Interviewer: What is the target, and how does the starting design sit on it?

Designer: The target is a nuclear transport factor 2 family protein from Candidatus Cloacimonadota, possibly just one domain of it. Every structure and outcome we discuss comes from computer prediction rather than laboratory measurement.

Interviewer: So we have this target sequence: MKARIACTAAFILLLSINCWNPFAPQEGAVQEMNSISLKDPLNVLNRIALSYQNRDIDLYKSTFDSTNFVFIFDPKDEGLEEYLEQLGITNYSWGYTEEFLSTKSIFESMAEKNIVIIPVFSAGYEQQYGDTLIIIVRAYNFEPPVIEGEIIEGTVHFWVKKSSNGLWRIIRWYDFVR

And this starting minibinder: MSEEEVEERLSRFRDELRSFVREAREAYRRGGERGILRAIRARFPGPSGPFKLNIYLLLMNLIEEEEEEERRRRRRR

The predicted pose of the binder on its target:
């Protein structure tokens, strides 16, 4: 039941152009490929949503800079400190390995329940700094909720950097609580 | 931190969630999903964003596992 609703929401986000025409799979496939290319820094949003939709940890991992990535927790979330200490985290941040293993746990849990939950990015903006850095700011929430009436939401800042090979990857993720 | 160290810490966190499962099941019996939410918020007030999602999903799965194990034990009695 929840999995069908989550799949529909994620499907509309990624495949809305092509929902009613199964005989145009080539057009839908071309748009998905263009919507996840790392040559466009805004596509990191689509990659994250599609990764959740398909429980695709490899797509997820490749969206991030494996060497330089840092996730930064909101220091104003004072209840978070004890939780981070259990994970061995002392500076309100973690790196690539923690991020992909934590997300892999989410994907495994969704598979066990046979549900799909995705981040939906909404109101926001982006600011480019020179040719190689863009900061993308978005409100987000996870849909559908795991527990009815409990919205898991916040604001993200993604710092996305262009490497020498022309590909953009997330090097920093700030998560802000309400 | 190495991948093995991260996996070990996440495993210990999952084990801590198992220790909470009986309380969460009782909260579910009393108030359904709203009861679980209140119990989780009381026990794990800090996490937000993707971590809250992870906790909710893990705990719901662990509750289902414990209910299945309890049914098996009752049949053997």
């Amino acid at each position: 039941m929840k999995a069908r609703i989550a799949c529909t929401a994620a499907f509309i986000l990624l495949l809305s152009i092509n929902c009613w025409n199964p005989f145009a799979p080539q057009e839908g496939a071309v748009q998905e490929m263009n919507s996840i290319s790392l040559k466009d820094p805004l596509n990191v949003l689509n990659r994250i949503a599609l990764s959740y939709q398909n429980r695709d940890i490899d797509l997820y991992k490749s969206t991030f800079d494996s060497t330089n990535f840092v996730f930064i927790f909101d220091p104003k979330d004072e209840g978070l400190e004890e939780y981070l200490e259990q994970l061995g985290i002392t500076n309100y941040s973690w790196g690539y390995t923690e991020e992909f293993l934590s997300t892999k746990s989410i994907f495994e849990s969704m598979a066990e329940k046979n549900i799909v939950i995705i981040p939906v990015f909404s109101a926001g903006y982006e600011q480019q700094y020179g040719d190689t850095l863009i900061i993308i700011v978005r409100a987000y929430n996870f849909e559908p909720p795991v527990i009815e009436g409990e919205i898991i939401e916040g604001t993200v800042h993604f710092w996305v950097k262009k490497s020498s090979n022309g590909l953009w990857r997330i090097i920093r993720w700030y998560d802000f609580v309400r | 931190m190495s991948e093995e160290e991260v996996e070990e810490r996440l495993s210990r966190f999952r084990d801590e969630l198992r220790s909470f499962v009986r309380e969460a099941r009782e909260a579910y019996r009393r108030g359904g999903e709203r009861g679980i939410l209140r119990a989780i918020r009381a026990r794990f007030p800090g996490p937000s964003g993707p971590f809250k999602l992870n906790i909710y999903l893990l705990l719901m799965n662990l509750i289902e596992e414990e209910e299945e194990e309890e049914r098996r034990r009752r049949r053997r009695r």

Designer: The binder has three helices. Helix 1 lies against the target's Y83, L87, T97, E98 and L101, and helix 2 reaches its I147 and E150. A loop passes the target's D77 and leads into helix 3, which runs from the target's W173 and F142 to its K113.

Interviewer: What does the substitution L53Y do in helix 3?

Designer: It is strongly disfavored by the calculation. The binder's L53 nestles among the target's I106, I117, F142 and I152, and with tyrosine the model cannot place the binder reliably. Presumably this hydrophobic pocket has little room for a larger ring with a polar tip. We keep the starting sequence as the working design.

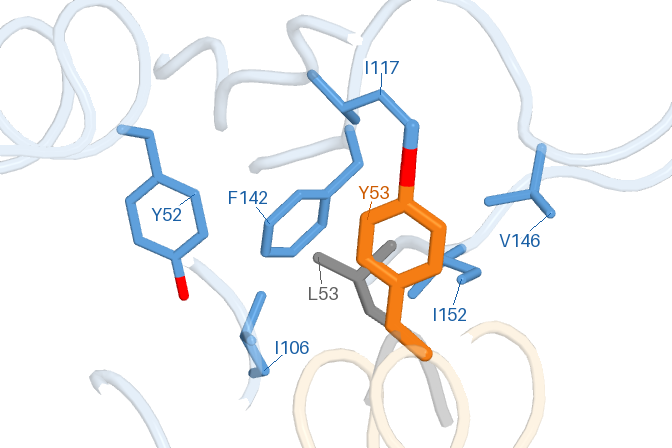
L53Y beside target I106, I117, F142 and I152, with the old side chain gray, the new one orange and target residues blue. Here and below, any dashes link polar atoms that lie close in one sampled model; a bond that most other predictions lack is treated as absent in the text.

Interviewer: And E16L+M60L, in helices 1 and 3?

Designer: That pair is expected to help, and it becomes the working design. Binder E16 only grazes the target's Q86, whereas leucine rests against it. Position 60 stays at the fringe of the target's K113 and V146. Elsewhere, binder R43 gains a salt bridge to target E82, and binder E33 loses a backbone hydrogen bond to target E148. Better packing at 16 is plausible, but neither substitution can be credited separately.

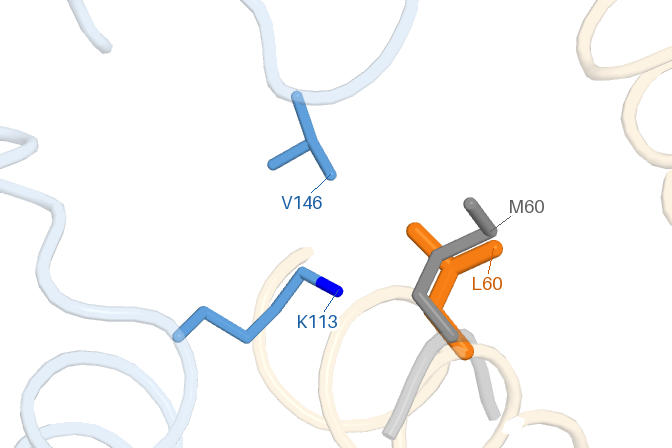
M60L near target K113 and V146.

Interviewer: How about F44Y, in the loop?

Designer: It is expected to hurt, so we drop it. The phenylalanine leans on the target's Y83. Tyrosine keeps that contact, adds G79 and L80, and hydrogen bonds to D77. However, the binder's K52 and Y56 lose their polar links to target E150, and the R43 salt bridge goes. The local gain may come at the cost of the fit elsewhere.

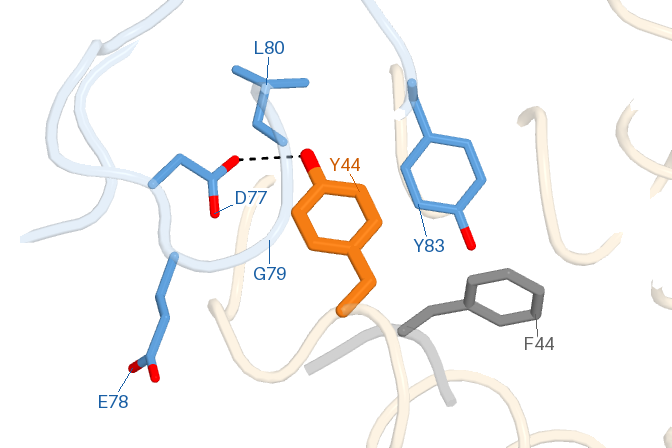
F44Y with target D77, G79, L80 and Y83.

Interviewer: What happens with E7D in helix 1?

Designer: The calculation disfavors it heavily, and E7 stays. The binder's glutamate lies against the target's L101, which the shorter aspartate hardly reaches. Aspartate is also a poorer helix former. Both could matter, though the small contact changes don't fully explain so large an effect.

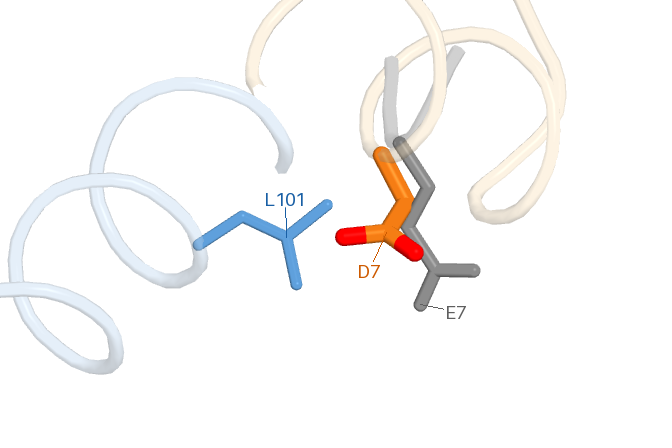
E7D next to target L101.

Interviewer: Where does F44N+Y56K come out?

Designer: It is expected to hurt badly and is set aside. Asparagine at 44 gives up most of the contact with target Y83. Lysine at 56 still lies on the target's V146, I147 and I152, and swaps tyrosine's hydrogen bond to E150 for a salt bridge. Meanwhile, binder K52 loses its own bridge to E150. Removing two aromatic rings may cost packing, but we can't divide the blame.

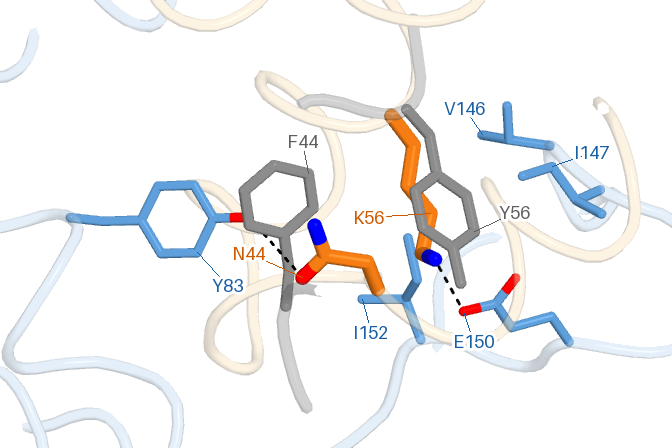
F44N+Y56K with target Y83, V146, I147, E150 and I152.

Interviewer: Back in helix 1, what about R9P?

Designer: This design is disfavored by the calculation, so we don't take it forward. The binder's arginine lies over the target's L87 and G88 and hydrogen bonds to their backbone. Proline merely brushes L87, and it probably strains the helix too.

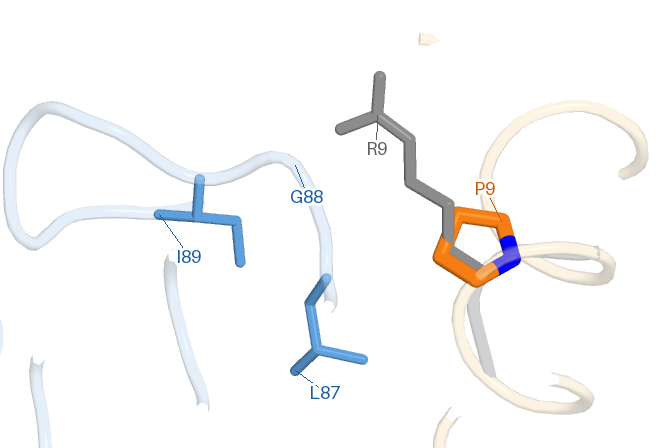
R9P near target L87, G88 and I89.

Interviewer: And R9M at the same position?

Designer: The calculation favors it, and it joins the working design. Methionine also gives up arginine's hydrogen bonds, but it settles against the target's L87, I89 and W94. That suggests a flexible hydrophobic side chain suits this patch, and that lost hydrogen bonds alone don't explain the proline result. The gain comes even though binder R43 loses its salt bridge and binder N54 its bonds to target S102.

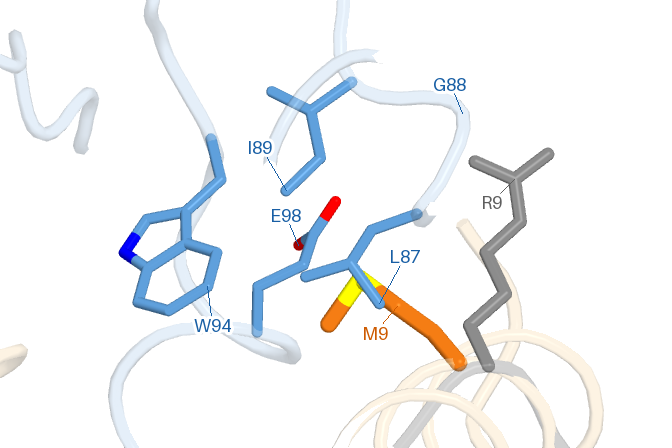
R9M with target L87, I89 and W94.

Interviewer: What does L57H do in helix 3?

Designer: It is expected to hurt a great deal, so leucine remains. Binder L57 touches the target's S109 and V146. Histidine hydrogen bonds to S109 but loses V146, while the binder's N54 and Y56 lose their hydrogen bonds to target S105 and E150. The polar ring seems to unsettle its neighbors on the helix.

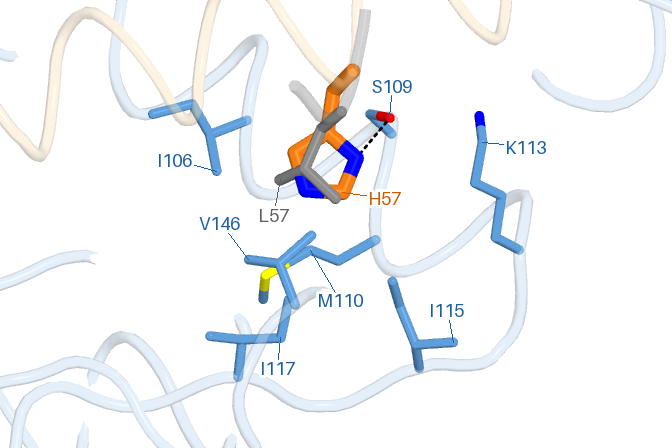
L57H among target I106, S109, K113 and V146.

Interviewer: And M1I, at the N-terminus?

Designer: The prediction is essentially unchanged, and we keep methionine. Either side chain rests on the target's E98, so this end appears tolerant of the swap.

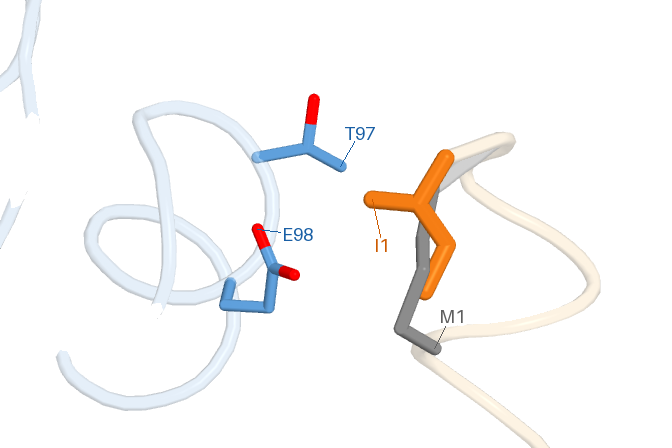
M1I beside target T97 and E98.

Interviewer: How does F51N fare, near the start of helix 3?

Designer: It is strongly favored by the calculation and enters the working design. In the design it replaces, binder F51 sits against the target's F73 and L80. Asparagine contacts Y83 and W94 instead, and the binder's F13 and I55 now also meet Y83. The R43 salt bridge returns, although binder M9 leaves target W94 and binder L16 leaves Y83. My inference is that the smaller side chain lets the binder seat better around Y83.

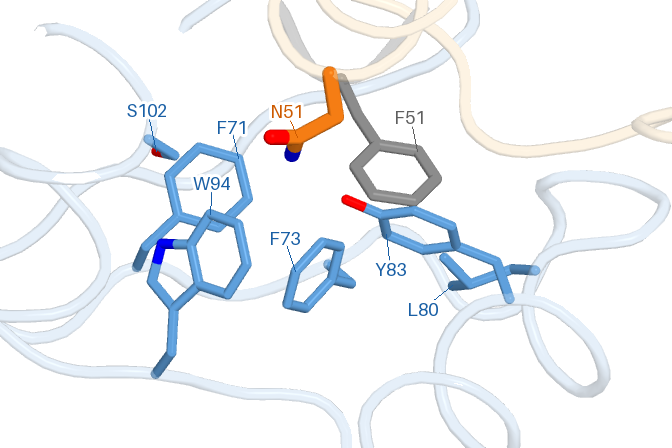
F51N with target F73, L80, Y83 and W94.

Interviewer: What about L16R+S48P?

Designer: Together they are expected to hurt severely, and neither is kept. Arginine at 16 contacts the target's Q86 just as leucine does. Binder S48 hydrogen bonds to target D77 through both its backbone and its side chain. Proline can donate neither bond and ends up against target E150, which loses its salt bridge with binder K52. The loop is the likelier culprit, though this pair alone can't establish that.

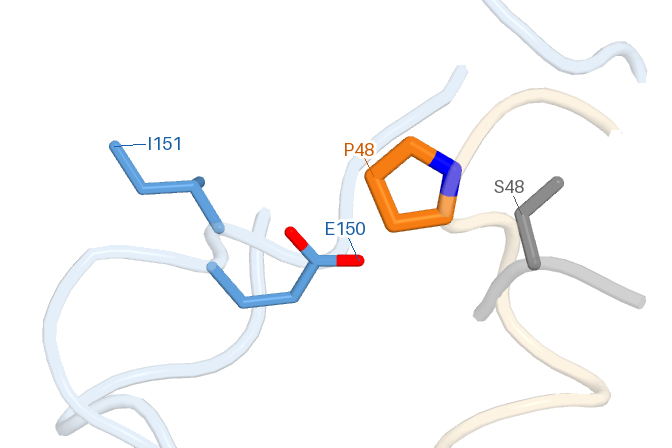
S48P near target E150 and I151, with the old binder laid onto the new pose.

Interviewer: What does F44Y do in this working design?

Designer: This time it is neutral in the calculation, and F44 stays. The phenylalanine now has no consistent contact with the target, and tyrosine only skims its Q86. The same substitution can evidently matter less once its surroundings have shifted.

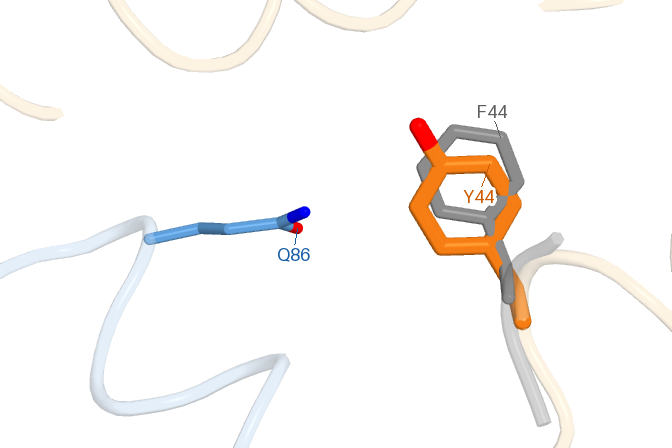
F44Y near target Q86.

Interviewer: And L10F+E33W, in helices 1 and 2?

Designer: The pair makes no clear predicted difference, so we leave it out. Phenylalanine at 10 extends leucine's contact with target L101 to L87, W94 and S102. Tryptophan at 33 removes a negative charge near target E148 but loses glutamate's contact with I147. The effects may cancel, or both may be small.

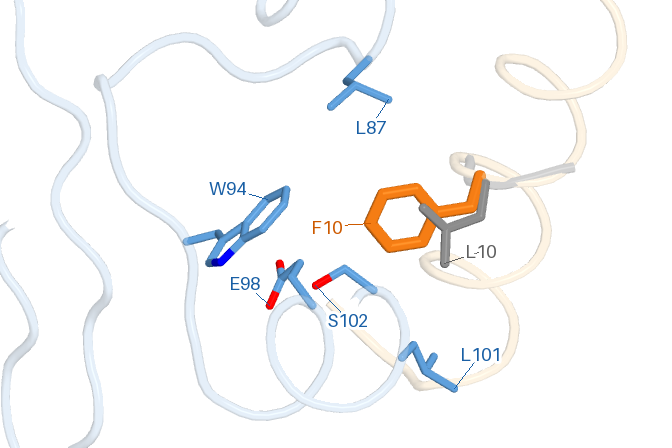
L10F with target L87, W94, L101 and S102.

Interviewer: What about E33D?

Designer: It comes out about level and isn't adopted. Aspartate, like glutamate, touches the target's I147 and holds a like charge near its E148. Binder R43 loses its salt bridge with no evident penalty, so that bridge seems dispensable.

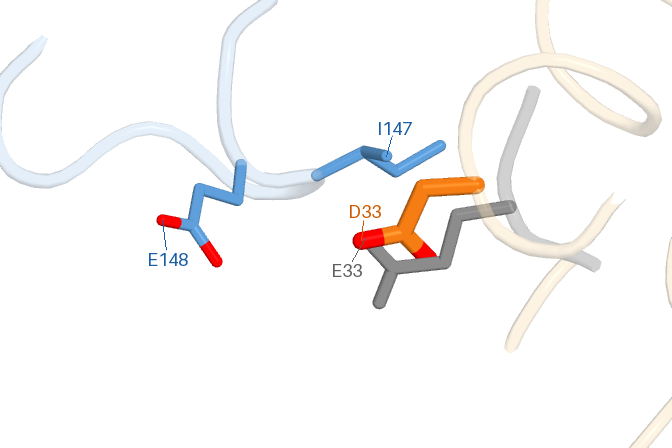
E33D beside target I147 and E148.

Interviewer: And L16R by itself?

Designer: It is expected neither to help nor to hurt, and we retain leucine. Both side chains lie against the target's Q86. Since arginine is tolerated here, the earlier paired loss points to S48P, alone or in combination with it.

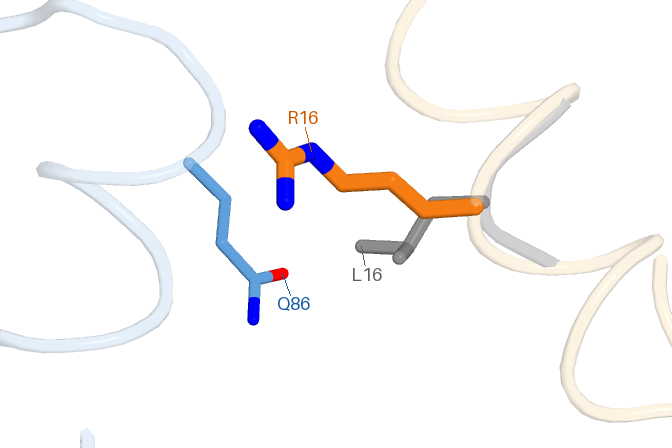
L16R beside target Q86.

Interviewer: Which design is best overall?

Designer: It is the one carrying R9M+E16L+F51N+M60L, which the calculation favors far above the start, with a confidently predicted interface. Its sequence is: MSEEEVEEMLSRFRDLLRSFVREAREAYRRGGERGILRAIRARFPGPSGPNKLNIYLLLLNLIEEEEEEERRRRRRR

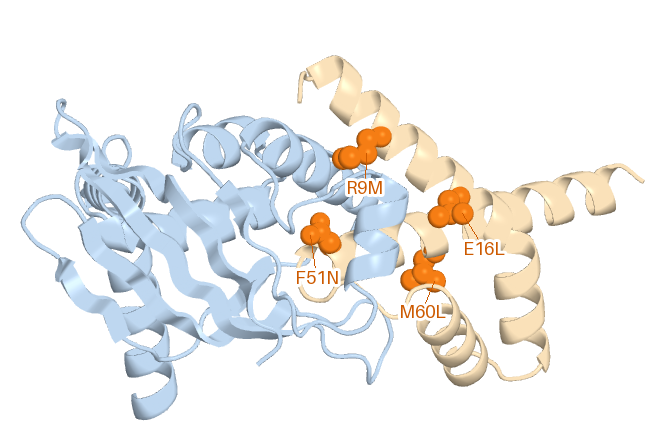
The final complex, with the target pale blue, the binder pale orange and side chains that differ from the start as orange spheres.

Interviewer: So what does this target want from a binder?

Designer: The predictions favor a hydrophobic core on helix 3, with leucine at binder position 53 against the target's I106, I117, F142 and I152, and leucine at 57 against its V146. At binder position 51, near the target's Y83 and W94, they prefer small, polar asparagine to phenylalanine. On helix 1 they favor methionine at 9, by the target's L87 and I89, and glutamate over aspartate at 7.

Less directly, they support keeping binder S48 bonded to target D77, and binder K52 and Y56 paired with target E150. Binder positions 1, 16 and 33 look more forgiving. They disfavor polar rings at 53 and 57, proline at 9 and probably at 48, and new hydrogen bonds that come at the expense of the surrounding fit.